Nanobody variants against an Actinomycetes histidine phosphatase family protein

The target was a histidine phosphatase family protein from Actinomycetes, possibly a single domain of it.

Target sequence: MVIRHAEKPEGKHDKPYGITADGEVDKESLTVTGWQRAGALAELFDPVQGQIRAGLRTPDRIYASTPDKATMGKEGSNSLRPVETVTPLAQKLGKPVDQSFGHGQEAALAKAVTAQHGTTLISWQHGRIPAIAEALGVVRPAVPRKWADNRFDEVWVFTREGNTWRFSQVPQLVLAGDVPAPIT

Starting nanobody sequence: EVQLLESGGGEVQPGGSLRLSCAASGFTVRTYFMSWYRQAPGKQREWVSTIQIVGLAFYAESVKGRFTISRDNAKNTLYLQMSSLRAEDTAVYYCAKNPKHYFGPDENDMDYWGQGTLVTVKP

Every structure and binding outcome described here was computed rather than measured.

Design 1. Q52E+V54A changed two residues in the binder's CDR2. Gln52 had contacted target Pro96 and hydrogen-bonded to the Val97 backbone, while Val54 lay against target Val83 and Thr87. The variant was predicted to lose affinity and was dropped. It could not be placed reliably on the target. Burying a charged glutamate beside the backbone may have been costly, but the two mutations were not separated.

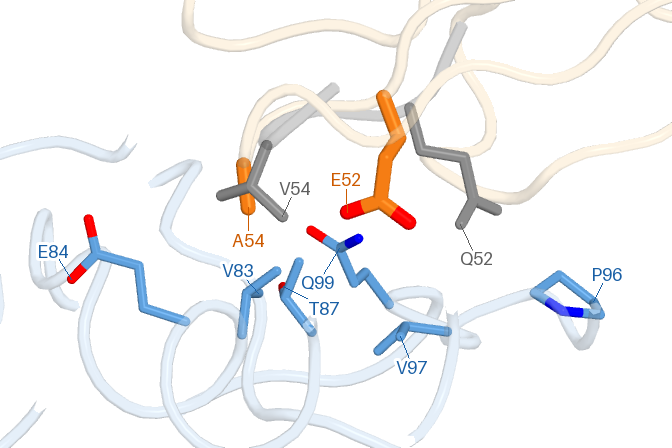
Q52E+V54A near target Val83, Thr87, Pro96 and Val97, with old side chains gray, new ones orange and target residues blue. In every panel, a dashed line is a polar contact in that particular model; only those that persist from model to model count as bonds in the text.

Design 2. V29F+I53L replaced CDR1 Val29, which had no lasting target contact, and CDR2 Ile53, which touched target Pro67. The bottom line was improved predicted binding, and this became the parent sequence. Leu53 reached target Leu80 and Gln99 as well as Pro67; binder Thr31 gained target Pro67, and binder Val54 gained target Glu84. Leucine's more distant branch point probably suited this largely nonpolar patch, though Phe29, still without steady contact, may have helped indirectly.

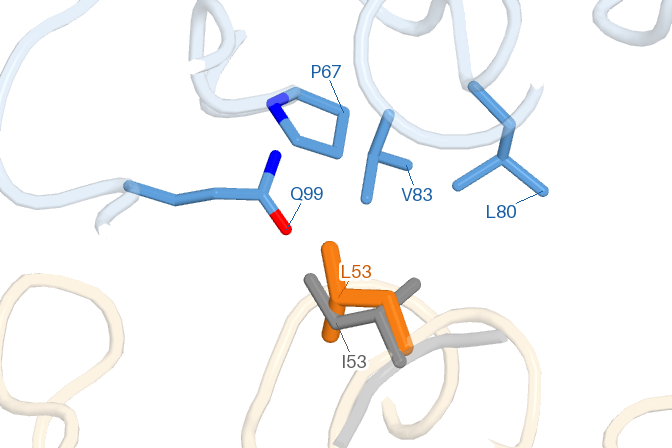
I53L beside target Pro67, Leu80, Val83 and Gln99.

Design 3. R30G+F103W replaced CDR1 Arg30, then hydrogen-bonded to the target's Asn78 backbone, and CDR3 Phe103, which had no stable partner. The binder ended up binding worse in the prediction, and the parent sequence stayed. Gly30 held no contact, although Trp103 met target Pro96 and binder Phe58 gained target Gly94. A lost hydrogen bond and a looser loop may have outweighed those additions.

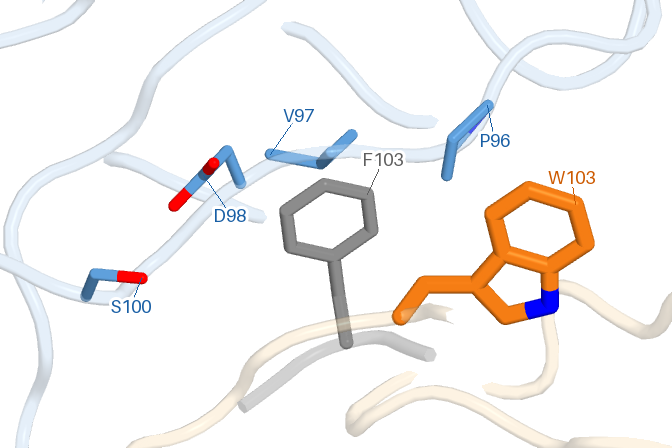
F103W beside target Pro96, Val97, Asp98 and Ser100.

Design 4. F33M+K100Q altered CDR1 Phe33, which grazed target Val97 and Gln99, and CDR3 Lys100, which touched and hydrogen-bonded to target Thr71. The variant was expected to lose affinity and was set aside. No dependable binding arrangement emerged, so contacts could not show which mutation mattered.

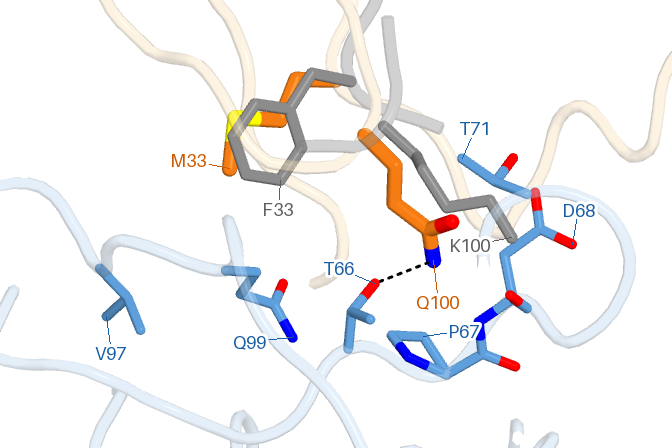
F33M+K100Q near target Asp68, Thr71, Val97 and Gln99.

Design 5. R30F+F103P exchanged binder Arg30, with its hydrogen bond to target Asn78, and the unengaged binder Phe103. On balance, predicted binding was about unchanged, and the parent sequence was retained. Phe30 settled against target Pro67 and Leu80, while Pro103 found no lasting partner. Nonpolar packing plausibly compensated for the hydrogen bond, as glycine could not.

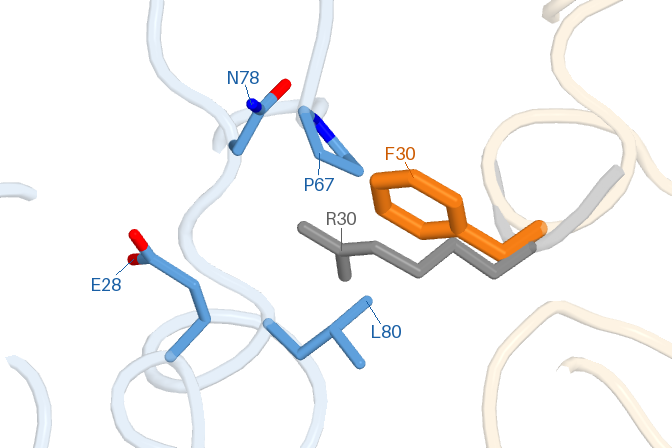
R30F beside target Glu28, Pro67, Asn78 and Leu80.

Design 6. F29V+H101Y reverted binder Phe29, which had no steady contact, and replaced CDR3 His101, which rested on target Ser100. The binder came out worse in modelled binding, and neither mutation was kept. Tyr101 only brushed Ser100. Binder Thr31 lost target Pro67, although binder Phe58 gained target Gly94 and binder Lys100 formed a salt bridge with target Asp68. Phe29 may have been supporting CDR1, or tyrosine may have fitted poorly.

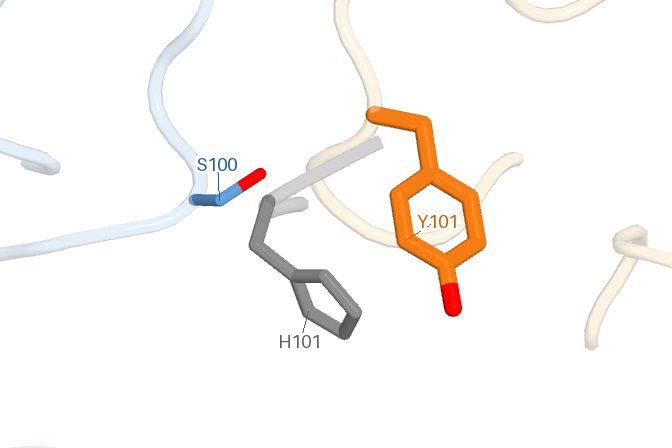
H101Y beside target Ser100, with the old binder laid onto the new pose.

Design 7. L53F+F58Y enlarged two CDR2 residues: Leu53, which contacted target Pro67, Leu80 and Gln99, and Phe58, which lay on target Lys95 and Pro96. The variant was predicted to lose a great deal of affinity and was discarded. Its position on the target was uncertain. Crowding by the new ring or burial of the added hydroxyl could have been responsible.

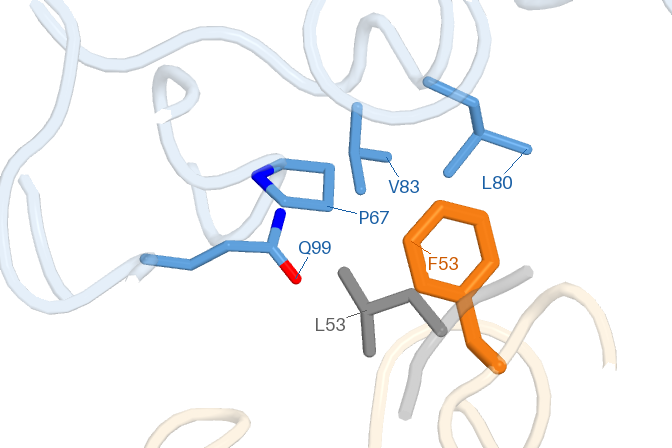
L53F beside target Pro67, Leu80, Val83 and Gln99.

Design 8. F58P+K100Y took binder Phe58 off target Lys95 and Pro96 and replaced binder Lys100, the hydrogen-bond partner of target Thr71. The result was far poorer predicted binding, leaving the parent sequence in place. No reliable complex was obtained. Proline lacks both an aromatic ring and a backbone NH and may have disturbed CDR2, though Tyr100 could also have contributed.

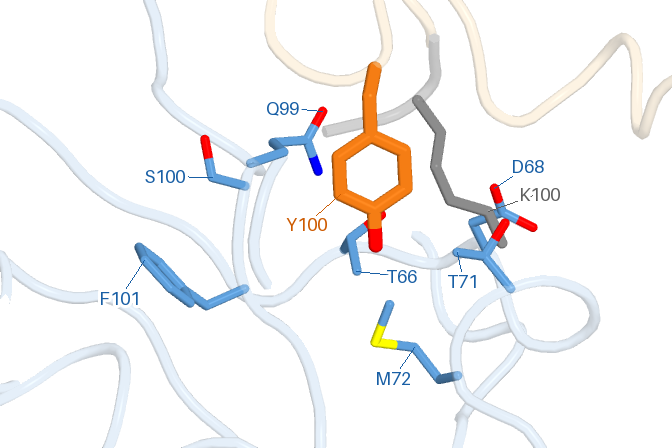
K100Y near target Thr66, Asp68, Thr71 and Met72.

Design 9. V54A+G104S trimmed binder Val54, which touched the target's helical Val83, Glu84 and Thr87, and replaced CDR3 Gly104, which had no lasting contact. The binder ended up with far better predicted binding and became the parent sequence. Ala54 kept the same neighbours, Ser104 found no steady partner, and binder His101 gained a backbone-to-backbone hydrogen bond with target Gln99. Alanine may have allowed closer seating, or serine may have steadied CDR3. That V54A was accommodated here cast suspicion on Q52E in design 1.

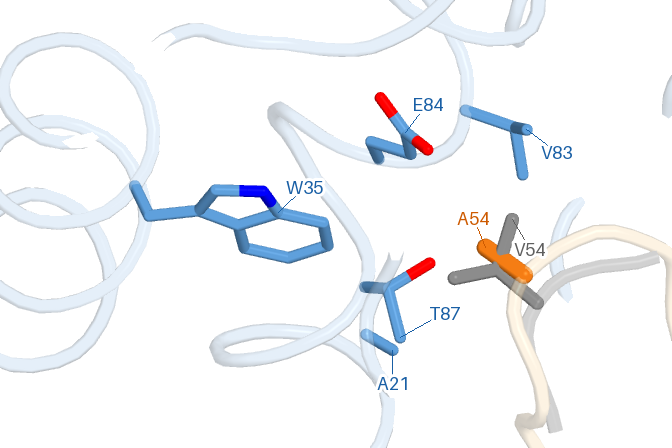
V54A beside target Val83, Glu84 and Thr87.

Design 10. A54L+F58Y enlarged binder Ala54, against target Val83, Glu84 and Thr87, and binder Phe58, against target Gly94, Lys95 and Pro96. The variant was computed to lose affinity heavily and was dropped. It had no trustworthy placement. Leucine may have been too large beside the helix, but F58Y had also featured in the steep loss of design 7.

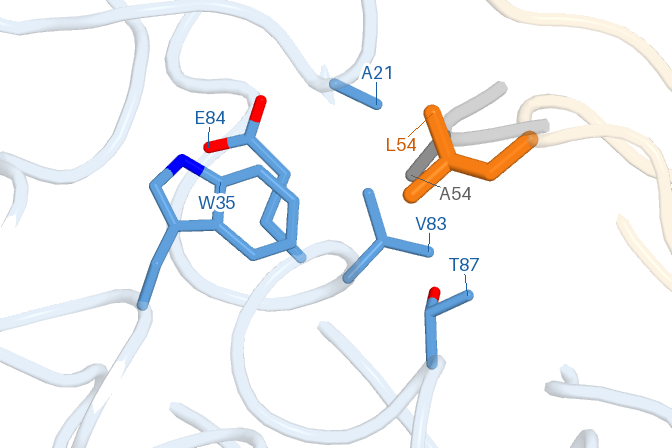
A54L beside target Val83, Glu84 and Thr87.

Design 11. R30Y+H101Y replaced binder Arg30, which by now formed a salt bridge with target Asp26, bonded to the Asn78 backbone and touched Leu80, and binder His101, whose backbone paired with target Gln99 and Ser100. The bottom line was much poorer predicted binding, and the parent sequence stood. Tyr30 retained only Leu80. Tyr101 touched Gln99 and Ser100 but hydrogen-bonded only to the latter. Lost polar interactions at both sites probably contributed.

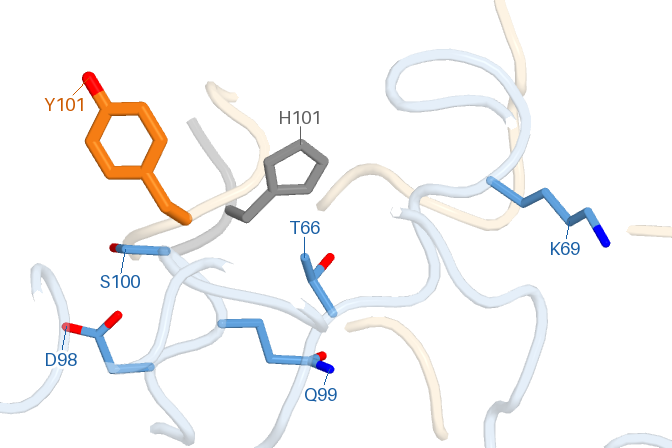
H101Y near target Thr66, Gln99 and Ser100.

Design 12. L53I+L56Y reverted binder Leu53, on target Pro67, Leu80 and Gln99, and enlarged CDR2 Leu56, on target Ala90, Gln91 and Pro96. The binder fared far worse in modelled binding and was not carried forward. Its docking was unresolved. Isoleucine had reached less of the target in the starting design, and tyrosine may have crowded the helix.

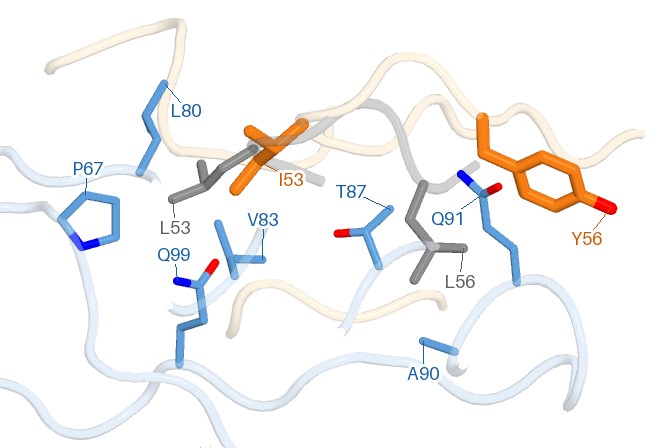
L53I+L56Y near target Pro67, Leu80, Ala90 and Gln91.

Design 13. Y102K+F103L changed CDR3 Tyr102, which leaned on target Asp98, and its neighbour Phe103, now on target Pro96. The variant was predicted to lose affinity and was set aside. Lys102 made no lasting contact despite the nearby acid, while Leu103 touched Pro96 and Asp98. Binder Leu53 lost target Leu80, and binder His101 lost its backbone bond to target Gln99. The tyrosine ring may have helped position CDR3.

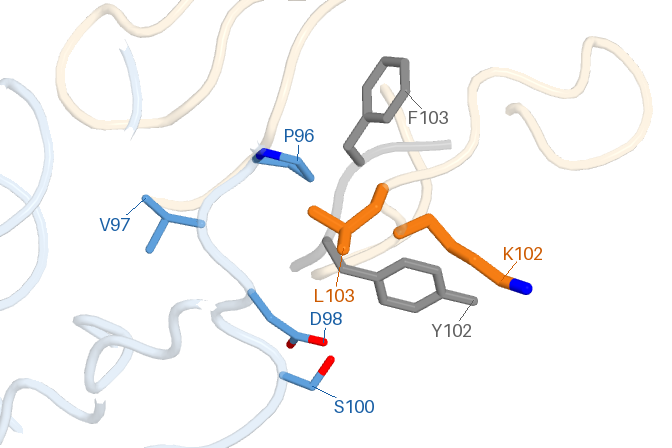
Y102K+F103L beside target Pro96, Val97, Asp98 and Ser100.

Design 14. Q52R+H101Y replaced binder Gln52, which touched target Pro96 and bonded to the Val97 backbone, and binder His101, backbone-paired with target Gln99 and Ser100. The outcome was far poorer computed binding, and both mutations were dropped. No convincing complex emerged. Position 52 may need a neutral amide, although every design containing H101Y had also declined.

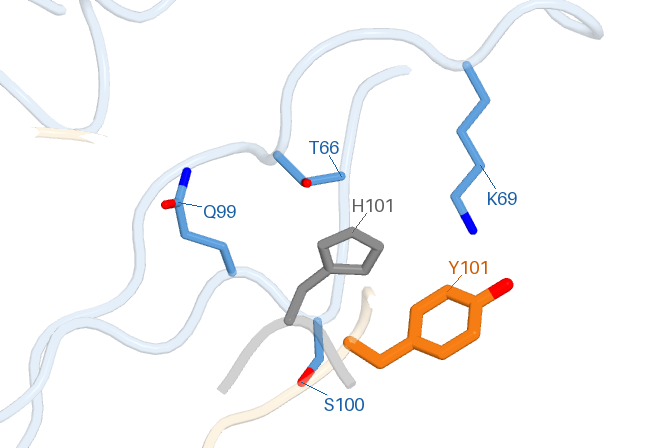
H101Y near target Thr66, Lys69, Gln99 and Ser100, with the variant laid onto the earlier design's pose.

Design 15. H101N+F103L shrank binder His101, which lay against target Gln99 and paired with the Gln99 and Ser100 backbone, and binder Phe103, on target Pro96. The binder ended up with better predicted binding and became the parent sequence. Asn101 kept the Gln99 interactions, lost the Ser100 bond and hydrogen-bonded to target Thr66; Leu103 kept Pro96. Binder Phe33 gained target Gln99, while binder Gln52 and Leu56 left target Pro96. The compact amide plausibly suited this polar site, though neither mutation was tested alone.

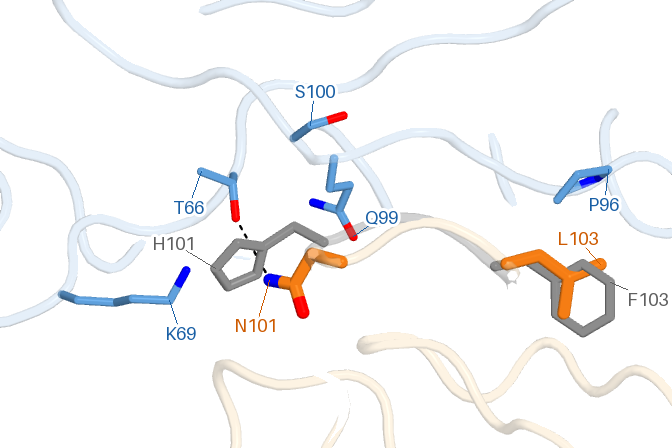
H101N+F103L near target Thr66, Pro96, Gln99 and Ser100.

Design 15 was the best overall. It carried V29F+I53L+V54A+H101N+F103L+G104S, had a confidently modelled interface and was predicted to bind far better than the start.

Final sequence: EVQLLESGGGEVQPGGSLRLSCAASGFTFRTYFMSWYRQAPGKQREWVSTIQLAGLAFYAESVKGRFTISRDNAKNTLYLQMSSLRAEDTAVYYCAKNPKNYLSPDENDMDYWGQGTLVTVKP

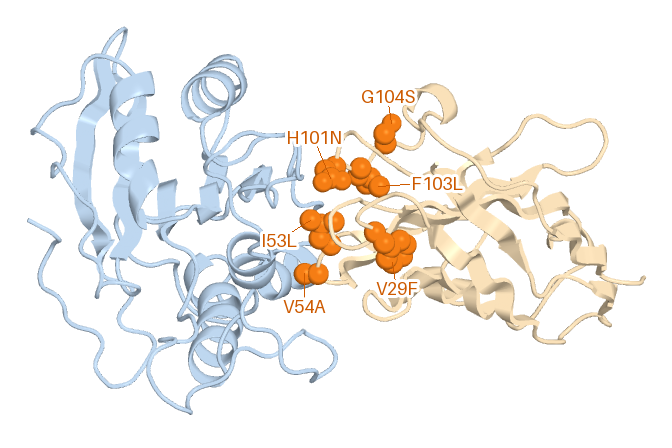
The whole final complex, with the target pale blue, the binder pale orange and side chains that differ from the start as orange spheres.

The predictions favored a closely fitted CDR2: Gln52 bonding to the target's Val97 backbone, Leu53 on target Pro67, Leu80 and Gln99, and a small Ala54 against target Val83, Glu84 and Thr87. Binder Leu56 covered target Ala90 and Gln91, and binder Phe58 covered target Gly94 to Pro96.

In CDR1 they favored Arg30 reaching target Asp26, Asn78 and Leu80, although phenylalanine was tolerated in an earlier parent sequence. In CDR3 they favored a compact polar residue at 101 beside target Thr66 and Gln99, retention of binder Tyr102, and a moderately sized nonpolar residue at 103 against target Pro96.

Because mutations came in pairs, individual preferences remained inferences. The predictions disfavored designs with a charge at binder position 52 or 102, extra bulk at 53, 54 or 56, tyrosine or proline at 58, glycine or tyrosine at 30, tyrosine at 101, or replacement of binder Phe33 or Lys100.